The binder covers a strand-rich face of the HVO-A0563 N-terminal domain-containing protein from unclassified Thermoplasmatales, where aromatic side chains sit among charged ones, and extends onto neighbouring loops and helices with hydrophobic patches. It is a 63-residue minibinder made of two helices joined by a loop. All structures and outcomes here are model predictions, not experimental results.

Target sequence: MDEVDLILANDLPFGKLSRLFPDVTFFRWCNSAMDYLEFYGEESDLQEVSAYFPNIEAELNTKIIYSSKKERRLSAMLVCRCSRTNSTIRIAELDNCIWKAPVKYKGGKESLTVVTLLDEYLKKLFSDLNNIGSVDILRKVTVYPESLRDMYTISLQSIFSGMTARQLEIMKSALQHGYFSIP

Starting binder sequence: GKEEEFAFELFELKPKYQIKSHEERFSPNRKSEKELKKVFKELKKQFKKEAKELIEKYLKELQ

Predicted complex (target, then binder):
């Protein structure tokens, strides 16, 4: 298995969003249900991003179901409408690659880590990404299957050590809300 | 309810860890694989400590 750090530039919706607000950095978590975004920047820039949300909804044919702004951080959740035609994450998944959250966007550049089982999957992904924009491989290292467990879970034994019965009940509630799983 | 507020506070803590890990991985002054593994181990330790402290705080508020 190979773990690969990629820098991408393309005209997919989030790439365009990143170019529109070049002084804003944002991070994206995605699953089959929703995208979670965290934007970081100056207050005035974040206000402009928030005002642009209806355009994001229209371009992605989606809805922003939650947003929250604090001094230098804007958070948003949107319904996932990701496809091969609008998302590098979906392209990677359809090319049989696993990706590590989050994706970072800054100045129209997208930073993404993928894990591939076979060299042919990586070649296909690189070809597909080059068809829509630029892709640079910054790092490629051999990894072992144990690394996949680290992506999906944090060891619960080290957290549960020394807990009382009441502490365990609260931890079970947190597990029910998916706290220790990767989105 | 209180459980939902607690779950949301815990939810927000994980993105902080993942952002810090991403920033180390994509730093312009790239670390070696050995150095990165050491940094990730420390970040996971910090995340677990902060999560435990948040759980303990919530437990005290229930008493």
């Amino acid at each position: 298995m190979d773990e690969v750090d990629l820098i991408l530039a393309n005209d997919l919706p989030f790439g365009k969003l990143s170019r529109l607000f070049p002084d804003v950095t944002f991070f994206r978590w995605c699953n089959s249900a929703m995208d979670y975004l965290e934007f970081y920047g100056e207050e005035s820039d974040l206000q402009e991003v928030s005002a642009y949300f209806p355009n994001i909804e229209a371009e992605l044919n989606t809805k922003i179901i939650y947003s929250s702004k604090k001094e230098r951080r804007l958070s948003a959740m949107l319904v996932c409408r990701c496809s091969r035609t609008n998302s590098t994450i979906r392209i990677a998944e359809l090319d049989n690659c696993i990706w590590k959250a989050p994706v970072k966007y800054k100045g129209g550049k997208e930073s993404l880590t993928v894990v591939t089982l076979l060299d042919e999957y990586l070649k296909k992904l690189f070809s597909d990404l080059n068809n829509i924009g630029s892709v640079d491989i910054l790092r490629k290292v051999t990894v072992y299957p144990e690394s996949l467990r680290d992506m999906y879970t944090i060891s619960l034994q080290s957290i549960f050590s020394g807990m009382t019965a009441r502490q365990l009940e609260i931890m079970k509630s947190a597990l029910q809300h998916g706290y220790f799983s990767i989105p | 309810g209180k459980e939902e507020e607690f779950a949301f506070e815990l939810f927000e803590l994980k993105p902080k860890y993942q952002i810090k890990s991403h920033e180390e991985r994509f730093s312009p002054n790239r670390k070696s694989e050995k150095e990165l593994k050491k940094v990730f181990k420390e970040l996971k330790k910090q995340f677990k400590k902060e999560a435990k402290e948040l759980i303990e705080k919530y437990l005290k508020e229930l008493q």

Each round makes a mutation in the baseline, the best design so far, and is judged against it.

## Round 1: position 21

S21->Q, in helix 1, makes the design more likely to bind, by the model. Serine has no stable partner, whereas the longer glutamine just reaches target I154. Elsewhere, binder L10 gains packing against target L156, and binder R25 loses its salt bridge to target D5. Better contact around this target loop may account for the gain, though the glutamine's own contact is slight. Q21 enters the baseline.

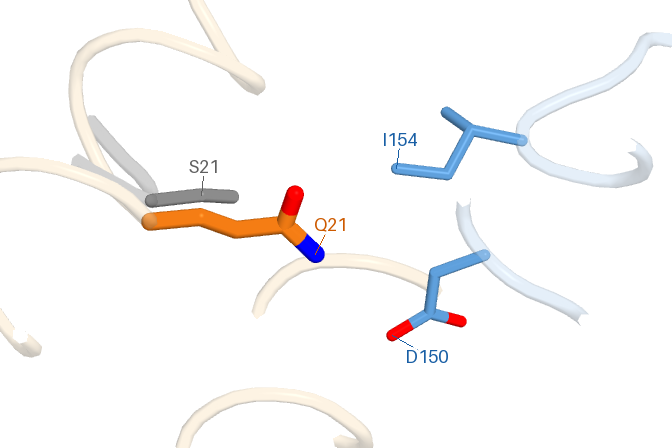
S21->Q, with the old side chain in gray, the new one in orange, and target D150 and I154 in blue. These views use one predicted model apiece and draw its polar contacts as dashes; only those that persist from model to model count as bonds in the text.

## Round 2: position 19

With I19->W in helix 1, the model finds binding far less likely. Isoleucine nestles against target F27, W29 and Y40, an aromatic cluster on the strands. The tryptophan variant cannot be placed reliably, so there are no new contacts to read. Its double ring may be too large for the site. I19 stays.

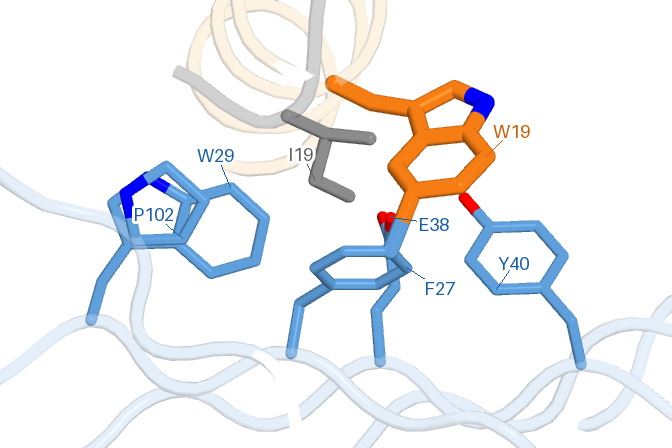
I19->W beside target F27, W29, E38, Y40 and P102.

## Round 3: position 59

L59->S, near the end of helix 2, leaves the predicted chance of binding about the same. Leucine rests on target Q167 and I170, while serine only grazes these and R166. That packing appears dispensable, or is offset by gains such as binder F40 meeting target Y152. The baseline keeps L59.

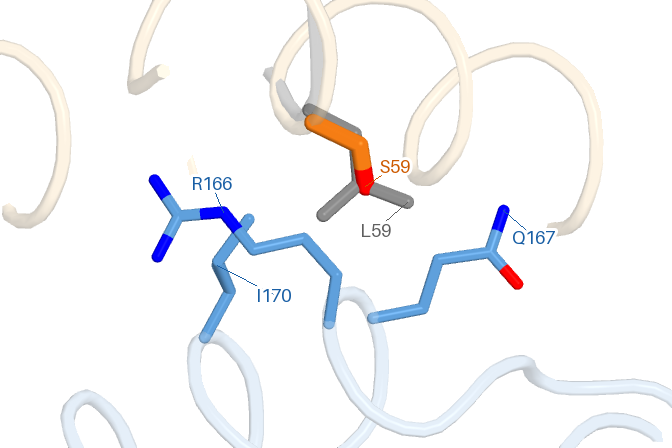
L59->S with target R166, Q167 and I170.

## Round 4: position 48

The helix 2 variant K48->L is about as likely to bind as the baseline, by the model. Lysine lies against target I159, but leucine finds no lasting partner, and binder L10 loses its packing with target L156. Added hydrophobicity creates no new contact here, and the mutation is dropped.

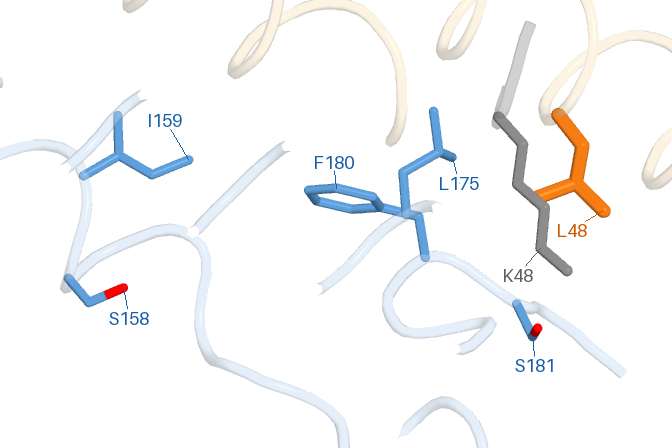
K48->L with target S158, I159, L175 and F180.

## Round 5: position 7

A7->S, early in helix 1, makes binding neither more nor less likely in the model. Alanine only brushes target A174 and G178. Serine settles against target Y179, and binder Y17 and Q21 both gain packing with target I154. These extra contacts bring no clear benefit, so A7 remains.

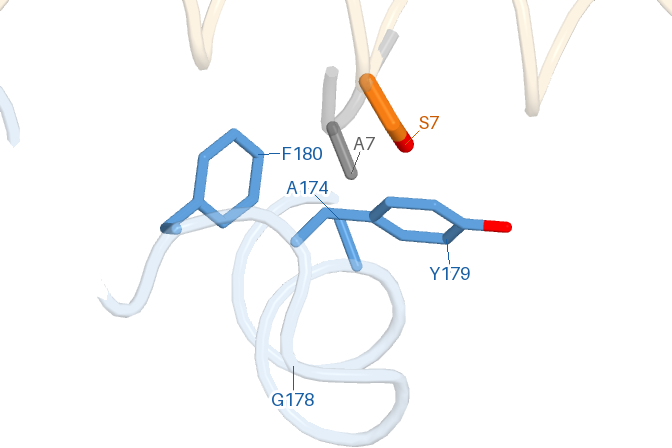
A7->S near target A174, G178, Y179 and F180.

## Round 6: position 7

After A7->K, the modelled likelihood of binding is essentially unchanged. The long, charged side chain trades alanine's light contact with target A174 and G178 for an equally light one with H177. Binder R25 regains its salt bridge to target D5, while binder F6 and L10 lose some packing. Lysine is not carried forward.

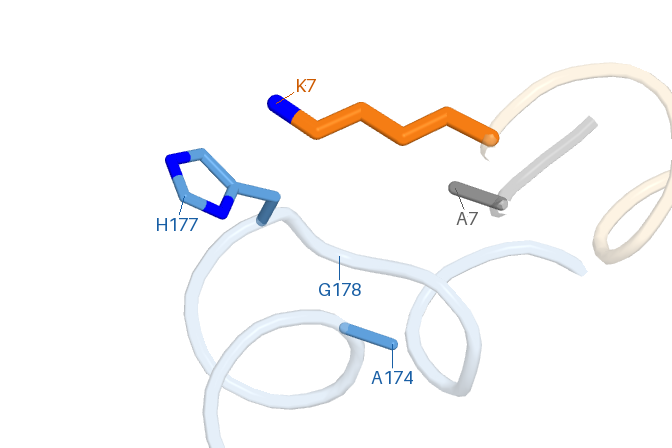
A7->K near target A174, H177 and G178.

## Round 7: position 7

The model rates A7->F about as likely to bind as the baseline. The ring forms no consistent contact in place of alanine's faint ones, and binder I55 comes off target M171. With polar, charged and aromatic replacements all tolerated, position 7 seems to matter little in this baseline. Alanine stays.

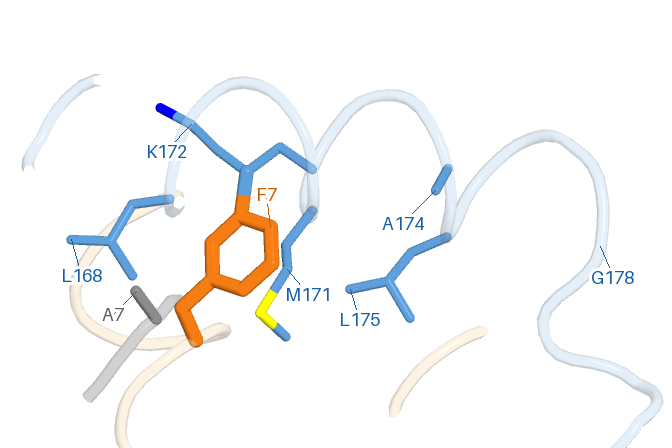
A7->F with target M171, A174, L175 and G178.

## Round 8: position 47

F47->Y, in helix 2, has little effect on how likely the design is to bind, by the model. Phenylalanine sits against target I154 and L156, whereas tyrosine, with its added hydroxyl, holds neither. Binder L10 and L62 also lose packing, with target L156 and I170 respectively. The contacts do not explain why these losses cost so little. F47 is retained.

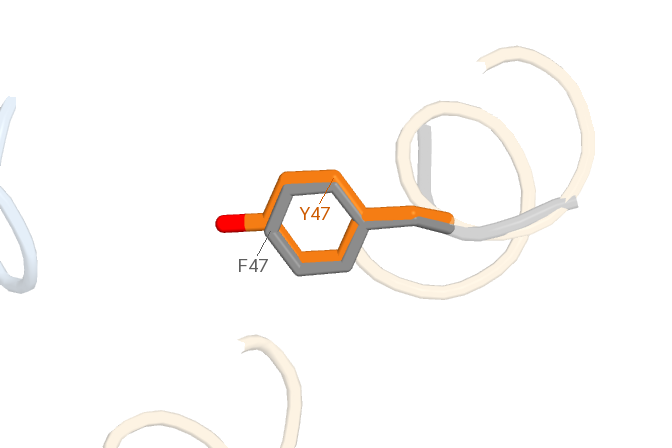
F47->Y, with the old binder laid onto the new pose.

## Round 9: position 47

With F47->E, predicted binding is about as likely as before. Glutamate gives up the ring's contacts with target I154 and L156, unsurprising for a charge facing hydrophobic side chains. Together with the tyrosine result, this suggests that the packing at position 47 is not essential. The baseline is unchanged.

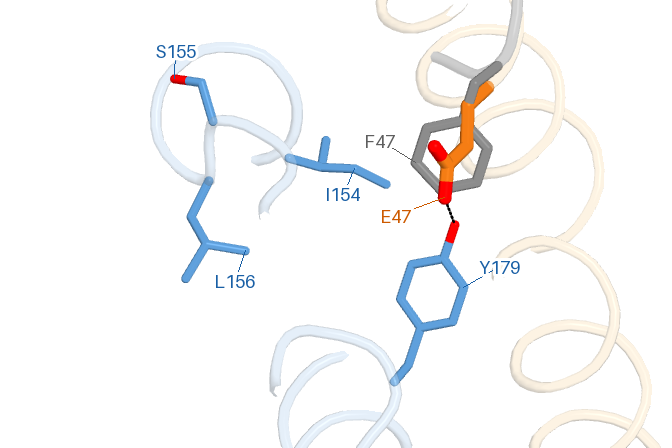
F47->E with target I154, S155, L156 and Y179.

## Round 10: position 30

R30->K, in the binder's loop, leaves the design no more or less likely to bind, by the model. The positive charge is preserved, but arginine's packing against target L138 fades to a glancing contact. The pose shifts, and the losses include the salt bridge from binder E12 to target K70. The model apparently tolerates either arrangement. R30 stays.

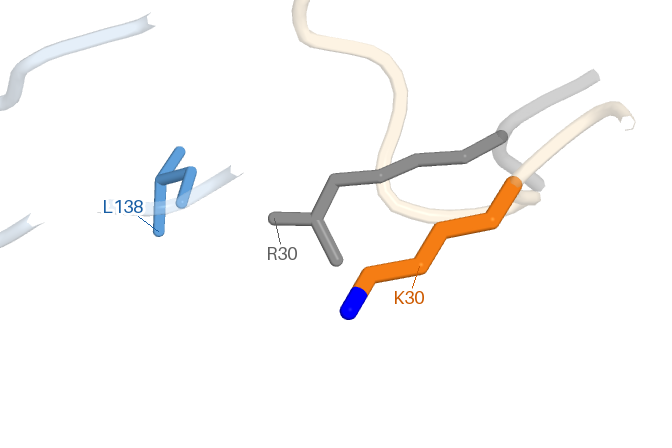
R30->K beside target L138.

## Round 11: position 52

For K52->M in helix 2, the computed likelihood of binding holds roughly steady. Lysine only skims target I159, so there is probably little to lose when methionine fails to engage. The binder shifts, and its R30 gains a hydrogen bond to the backbone of target L138. The mutation is set aside.

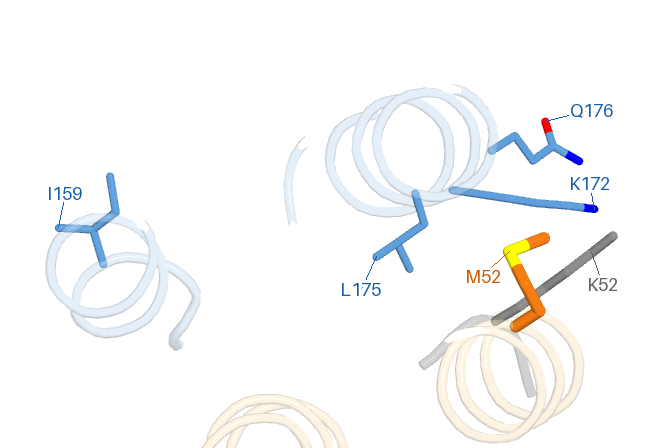
K52->M with target I159, K172, L175 and Q176.

## Round 12: position 40

F40->V, in helix 2, gives a design that the model considers similarly likely to bind. Neither side chain keeps a contact with the target, which may be why shrinking it matters little. Binder R25 and R30 gain polar contacts, while binder L10 slips off target L156. The baseline keeps F40.

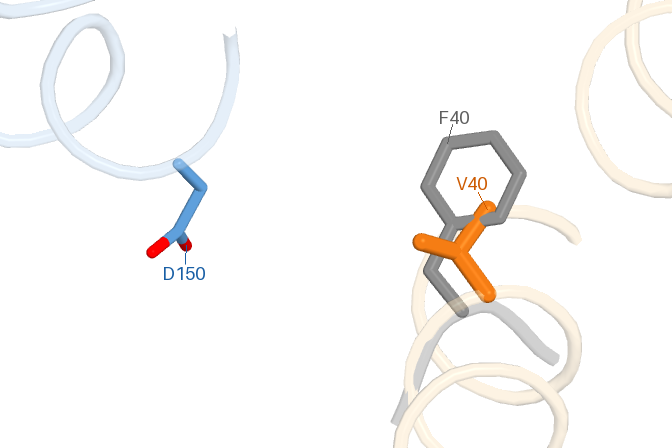
F40->V with target D150.

## Round 13: position 19

I19->N makes the design far less likely to bind, by the model. Isoleucine's fit against target F27, W29 and Y40 gives way to a complex with no dependable placement. Asparagine is similar in size but polar, while tryptophan is hydrophobic but much larger. The two results suggest that this aromatic cluster needs a partner that is both compact and nonpolar. I19 stays.

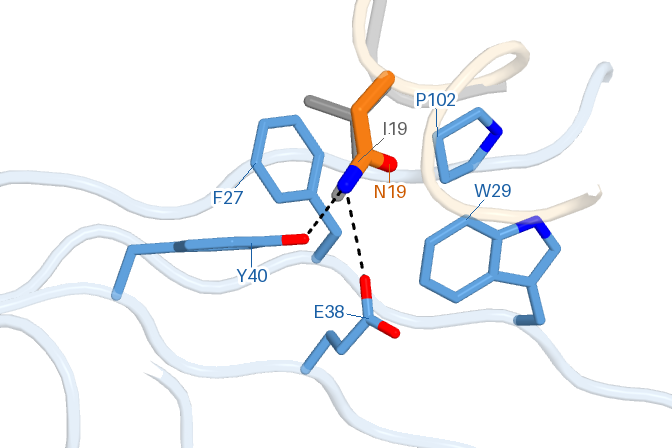
I19->N beside target F27, W29, E38, Y40 and P102.

## Round 14: position 51

A51->M, in helix 2, leaves the modelled odds of binding about level. Alanine lightly touches target L156 and I159, but the longer methionine makes no stable contact. The pose shifts, and binder L10, E23 and I55 each lose some packing. Extra length evidently finds nothing to hold, and A51 remains.

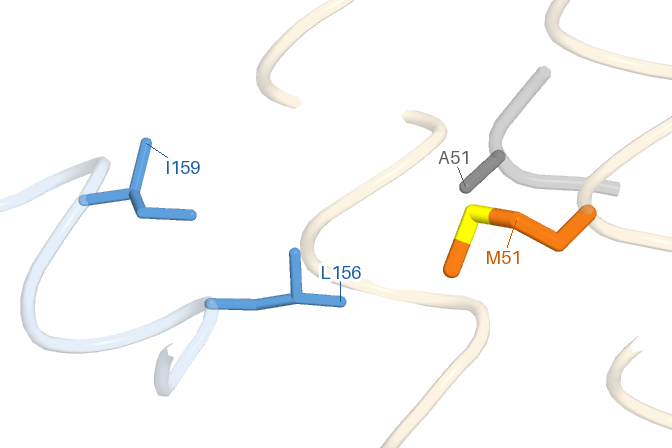
A51->M with target L156 and I159.

## Round 15: position 15

With P15->N in the middle of helix 1, the design is far more likely to bind, by the model. Proline lies against target W29 and Y36. Asparagine keeps the W29 packing and adds a hydrogen bond to that residue.

The start of the helix also engages: binder E3 meets target A174, and binder E4 and F8 reach target Y179 through a hydrogen bond and packing, respectively. Binder F11 loses contact with target M77. The new bond to target W29 plausibly helps position the helix, and removing a proline, which interrupts helical backbone hydrogen bonding, may contribute. N15 joins Q21 in the baseline.

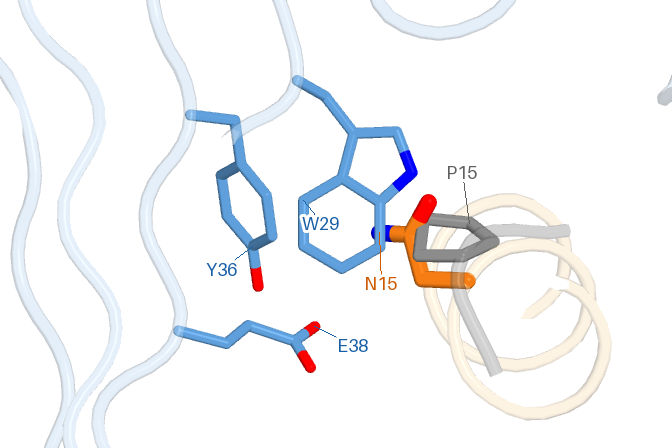
P15->N with target W29, Y36 and E38.

## Round 16: position 15

N15->V is predicted to be far less likely to bind than the new baseline. Valine presses against target W29, Y36 and E38, but its side chain cannot form asparagine's hydrogen bond. Although binder Q18 gains packing with target W29, the contacts just acquired by binder E3, E4 and F8 disappear. Since both proline and valine fare much worse than asparagine, proline removal alone seems insufficient, and the polar contact probably matters. N15 stays.

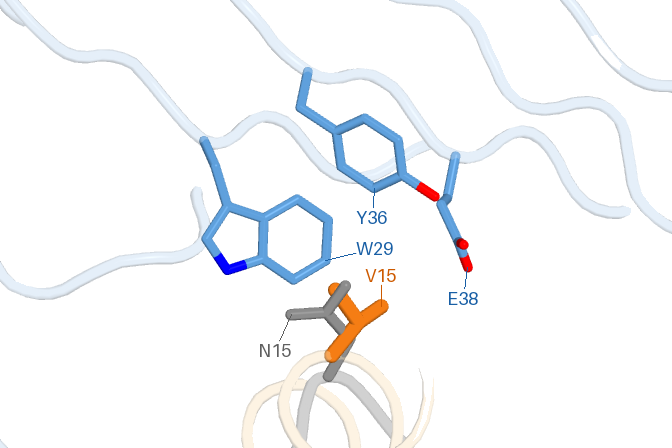
N15->V with target W29, Y36 and E38.

## The resulting design

The best design carries P15->N/S21->Q and is far more likely to bind than the starting design, by the model.

Final binder sequence: GKEEEFAFELFELKNKYQIKQHEERFSPNRKSEKELKKVFKELKKQFKKEAKELIEKYLKELQ

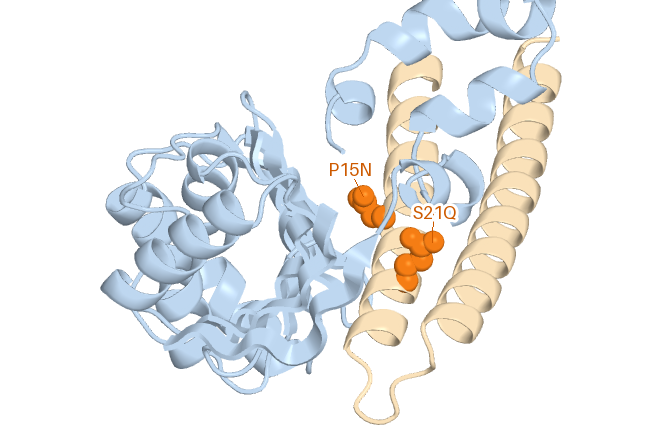
The final complex, with the target in pale blue, the binder in pale orange, and the side chains from P15->N/S21->Q as orange spheres.

## What this target wants

The predictions favor an interface anchored by the middle of helix 1, around target W29. At binder position 19 they favor a compact hydrophobic side chain, isoleucine, against target F27, W29 and Y40. At position 15 they favor asparagine, which both packs with W29 and hydrogen-bonds to it. At position 21 they prefer glutamine to serine; in the final complex it reaches target I154 and the backbone of target Y152.

Binder F8, F11, H22 and F26 supply further ring packing, and binder E12, E23 and E33 pair with basic target residues, but these positions are untested. The mutations tried at position 7, in the loop and along helix 2 make little predicted difference, even when contacts change.

The predictions argue against a bulky or polar residue at binder position 19, and against proline or valine at position 15, where packing alone appears to be a poor substitute for the hydrogen bond.